# Substitutions in an antibody Fv against putative actin-depolymerizing factor 11

The target was putative actin-depolymerizing factor 11 from Mesangiospermae.

Target sequence: MVLHDDCKLTFLELKERRTFRSIVYKIEDNMQVIVEKHHYKKMHGEREQSYEEFANSLPADECRYAILDIEFVPGERKICFIAWSPSTAKMRKKMIYSSTKDRFKRELDGIQVEFHATDLTDISLDAIRRRIN

Starting Fv, with heavy (H:) and light (L:) chains each numbered sequentially: VH: QVQLVQSGAEVKKPGASVKVSCKASGYTFTSYFINWMRQAPGQGLEWMGWIFTGIGLTTYADKFQGRVTFTLDTSISTAYMELSRLRSDDTAVYYCAREPYYDDSNAFDYWGQGTLVTVSS VL: DVVMTQSPLSLPVTLGQPASISCRSSQSRPPGGRPIEVHWYLQKPGQSPQLLIYLNSNRYSGVPDRFSGSGSGTDFTLKISRVEAEDVGVYYCMQLGQSPDTFGQGTKLEIK

All structures and binding effects described here were predicted by computation, and none was measured.

## L:E37W

L:E37, in CDR-L1 of the starting design, formed a salt bridge with target K90. Against the target, L:E37W made for a far worse predicted binder. The mutant could not be placed reliably on the target, so its contacts were unknown. Tryptophan probably hurt by removing a negative charge beside the lysine, by crowding the site, or both. The starting design remained the incumbent.

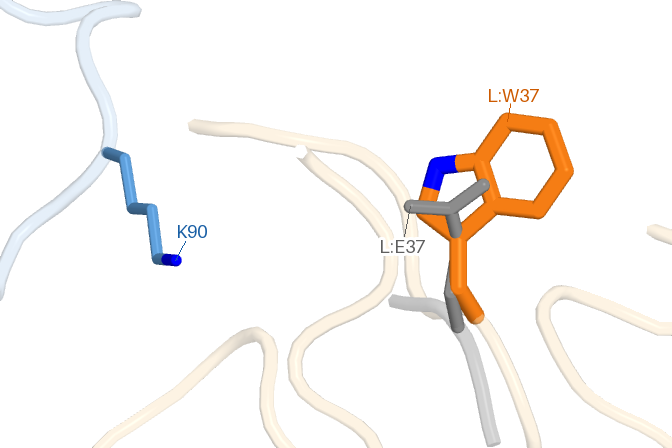
L:E37W beside target K90, with the old side chain in gray, the new one in orange and the target in blue. Dashes in these pictures mark polar contacts in a single prediction; the discussion ignores those that don't recur across predictions.

## L:G32Y

The backbone of L:G32, also in CDR-L1, made a hydrogen bond to target S87. For predicted binding, L:G32Y was essentially inconsequential, and the incumbent stayed. The tyrosine only grazed S87, while H:I55 gained contact with target I96. Either the hydrogen bond was worth little or the new packing offset its loss.

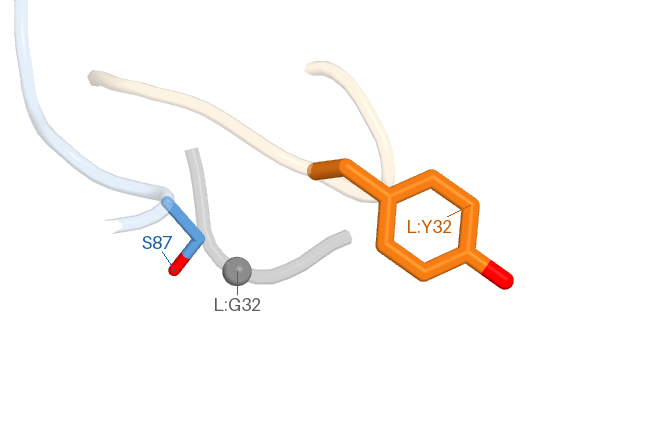
L:G32Y shown with target S87.

## H:Y102S

H:Y102, in CDR-H3, rested against target D29. With H:Y102S installed, the Fv was predicted to be a superior binder, and it became the incumbent.

The serine made only glancing contact with target D29 and K93. H:N106 replaced H:D104 against target K90, and the hydrogen bond from L:G32 to target S87 disappeared. Since the serine itself did so little, the gain may have come from removing a bulky ring and letting the loop settle differently.

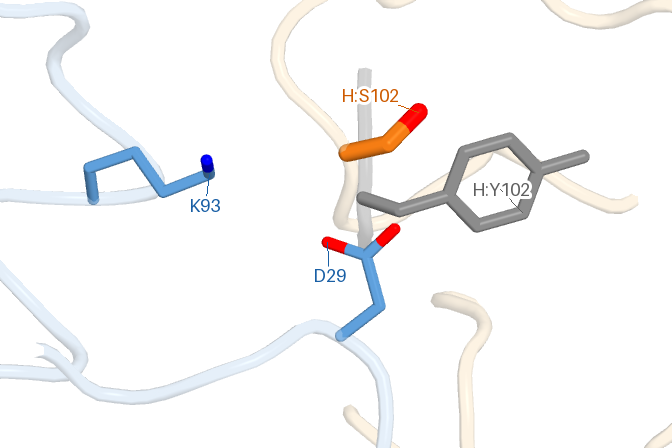
H:Y102S shown with target D29 and K93.

## L:S99L

L:S99, in CDR-L3, had no consistent contact with the target. With L:S99L, the modelled complex seemed more tightly bound, making H:Y102S/L:S99L the incumbent.

The leucine lay against M91 and M95 on a target helix, and H:S102 gained a hydrogen bond to target D29. Methionines offer a flexible, nonpolar surface, and leucine probably helped by covering a patch that the short, polar serine had left unused.

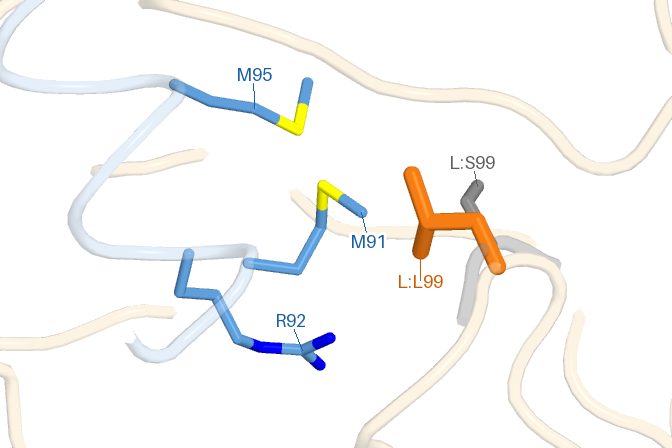
L:S99L shown with target M91, R92 and M95.

## H:F33K

The ring of H:F33, in CDR-H1, packed against target R92 and I96. H:F33K made for a much worse binder in the prediction and was dropped. No dependable model of the complex emerged. Lysine would have removed a nonpolar partner for I96 and brought a positive charge close to R92, either of which could have caused the loss.

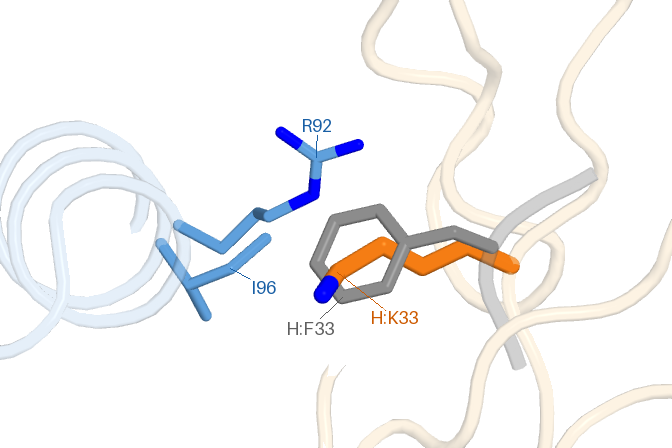
H:F33K laid onto the incumbent's pose, with target R92 and I96.

## H:S102Y

In the incumbent, H:S102 touched target D29 and formed a hydrogen bond with it. For computed binding, the reversion H:S102Y was harmful, so serine stayed.

The tyrosine packed against D29 without the hydrogen bond, and H:D104 returned to target K90. Serine had now outperformed tyrosine both with and without L:S99L, which suggested a local preference for the smaller side chain.

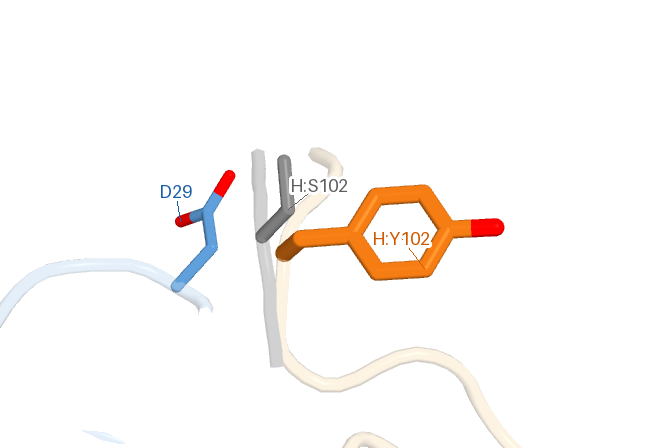
H:S102Y shown with target D29.

## H:W50S

H:W50, in CDR-H2, lay against target R92 and M95. With H:W50S installed, the Fv was expected to be a greatly inferior binder, and the incumbent was retained.

The serine scarcely reached R92 and no longer met M95. H:N106 also lost a hydrogen bond to target K90, although L:G32 regained its bond to target S87. The broad indole ring had probably supplied a packing surface for two long side chains that serine was too small to replace.

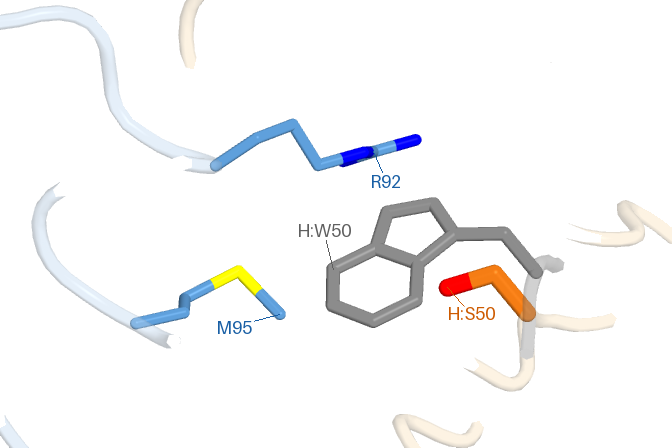
H:W50S shown with target R92 and M95.

## L:G33E

L:G33, in CDR-L1, only brushed the target loop residues S87 and T88. With L:G33E, the predicted complex seemed about as tightly bound, and the substitution was not carried forward.

Glutamate made the same marginal contacts, apparently finding no charged partner. The hydrogen bond between H:S102 and target D29 vanished at no evident cost, a hint that this bond was not the main advantage of serine.

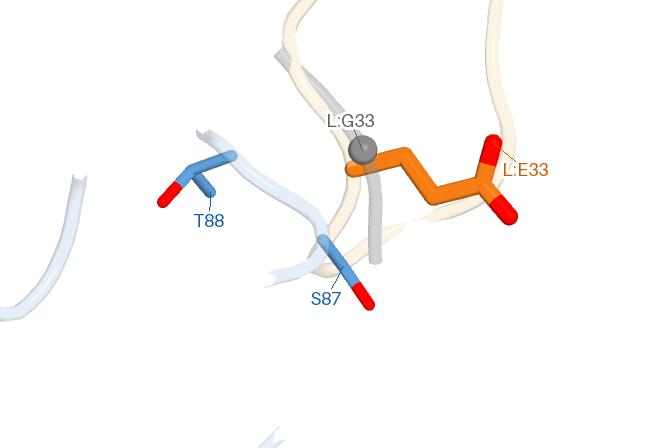
L:G33E shown with target S87 and T88.

## H:E99V

H:E99, in CDR-H3, packed against target R92 and formed a salt bridge with it. Against the target, H:E99V made for a far worse computed binder, so the glutamate was kept.

Valine made no lasting contact with the target, and the hydrogen bonds from H:S102 to target D29 and from H:N106 to target K90 were lost. H:T59 gained contact with target M95, while H:D104 touched K90 and paired with target K93. These gains apparently could not make up for taking an acidic partner away from R92.

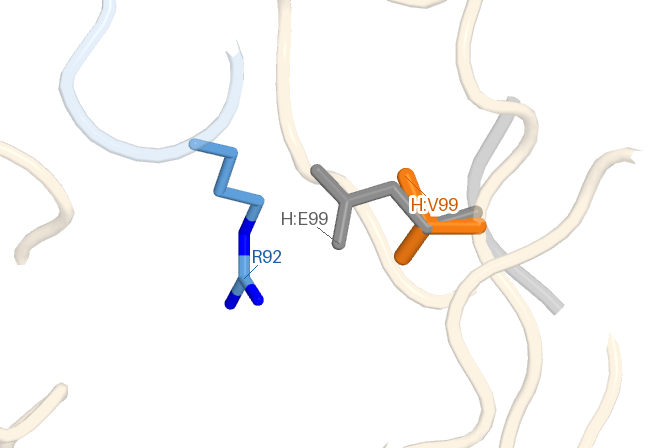
H:E99V shown with target R92.

## H:S102M

This mutant replaced H:S102, which contacted and hydrogen-bonded to target D29, with a flexible, nonpolar side chain. For binding to the target, H:S102M was predicted to be harmful, and the incumbent stood.

Methionine touched D29 without a hydrogen bond, and H:N106 lost its bond to target K90. Both methionine and tyrosine had now fared worse than serine, consistent with a small, polar residue suiting this spot beside an aspartate.

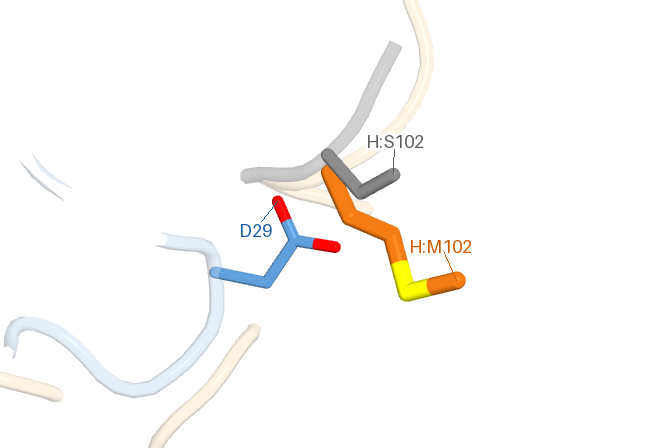
H:S102M shown with target D29.

## H:N35W

H:N35, in CDR-H1, made a hydrogen bond to target R92. With H:N35W installed, the Fv was predicted to be a far inferior binder and was set aside. Its position on the target was too uncertain to assign contacts. Tryptophan lacks the side-chain oxygen that can accept a bond from arginine, and it probably also overfilled the space around R92.

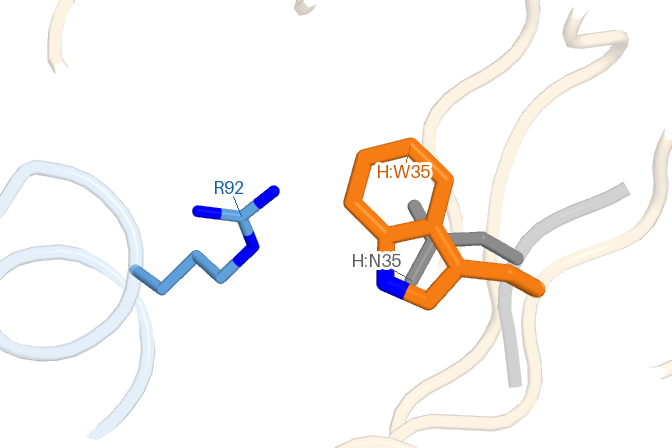
H:N35W shown with target R92.

## L:G33K

This substitution put a positive charge at L:G33, where glycine lightly touched target S87 and T88. With L:G33K, the modelled complex seemed roughly as tightly bound as the incumbent, which stayed in place. Lysine likewise only skimmed those two residues. Tolerance of both charges suggested that a side chain here faced mostly into solvent.

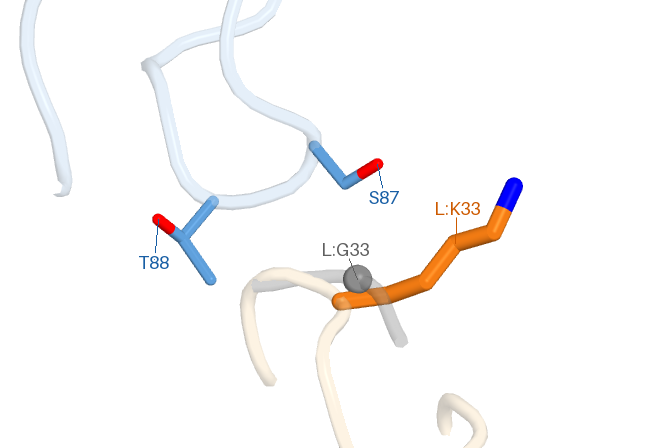
L:G33K shown with target S87 and T88.

## H:Y101E

H:Y101, in CDR-H3, packed against target E28, D29, M31, K93 and I96. It also hydrogen-bonded to the backbone of target I27, and its own backbone bonded to K93. H:Y101E made for a much worse predicted binder and was not kept.

Glutamate formed a salt bridge with K93 but sat against the like-charged D29, and the remaining tyrosine contacts were lost. H:I55 moved from target T100 to M31, H:T59 met target M95, and H:S102 lost its bond to D29. The new ion pair was probably outweighed by lost aromatic packing and charge repulsion.

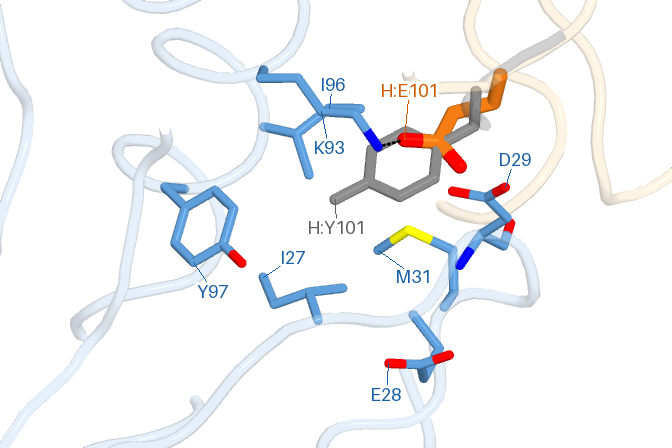
H:Y101E shown with target I27, E28, D29, M31, K93, I96 and Y97.

## H:N106D

H:N106, in CDR-H3, lay against target K90 and hydrogen-bonded to it. For predicted binding, H:N106D was beneficial, and the mutant became the incumbent.

Aspartate preserved the packing and formed a salt bridge with K90. The backbone of L:L96 gained a hydrogen bond to target R92, while H:S102 lost its bond to target D29. The likely advantage was a complementary charge added with almost no change in shape.

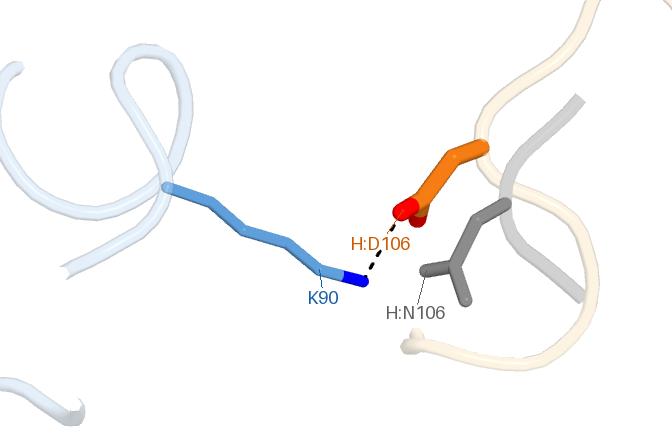
H:N106D shown with target K90.

## H:Y102S/H:N106D/L:S99L

The best design carried these three substitutions and was predicted to bind far better than the starting Fv, with a confidently modelled interface.

Final Fv: VH: QVQLVQSGAEVKKPGASVKVSCKASGYTFTSYFINWMRQAPGQGLEWMGWIFTGIGLTTYADKFQGRVTFTLDTSISTAYMELSRLRSDDTAVYYCAREPYSDDSDAFDYWGQGTLVTVSS VL: DVVMTQSPLSLPVTLGQPASISCRSSQSRPPGGRPIEVHWYLQKPGQSPQLLIYLNSNRYSGVPDRFSGSGSGTDFTLKISRVEAEDVGVYYCMQLGQLPDTFGQGTKLEIK

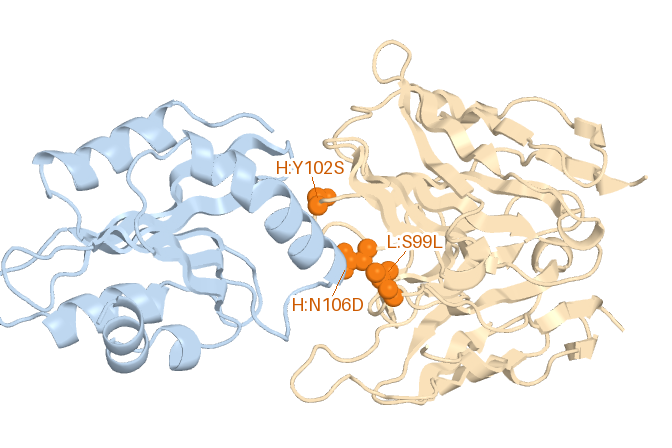
The final complex, with the target in pale blue, the binder in pale orange and the side chains of H:Y102S/H:N106D/L:S99L as orange spheres.

## What the predictions favored

The predictions favored surrounding target R92 with aromatic surfaces at H:F33 and H:W50, a compact hydrogen-bond partner at H:N35, and acids at H:E99 and L:D101. The substitution tried at each of those heavy-chain positions was very costly, while L:D101 went untested. Nearby nonpolar surface suited tyrosine at H:101, against target M31 and I96, and leucine at L:99, against target M95. H:F52, H:I55 and H:L57 extended the packing but were never varied.

Acidic residues were favored near target K90. In the final model H:D106 paired with it, and H:D103 bridged to both target K90 and K93 despite lying near target E62. Glutamate at L:37 was strongly preferred to tryptophan in the starting design, although its salt bridge was absent from the final model.

H:102 did best with a small serine, whereas L:32 and L:33 tolerated the substitutions tried without benefit. The predictions argued against adding bulk at H:35, H:102 or L:37, removing the acid at H:99, and exchanging the aromatics at H:33, H:50 or H:101 for small or charged side chains.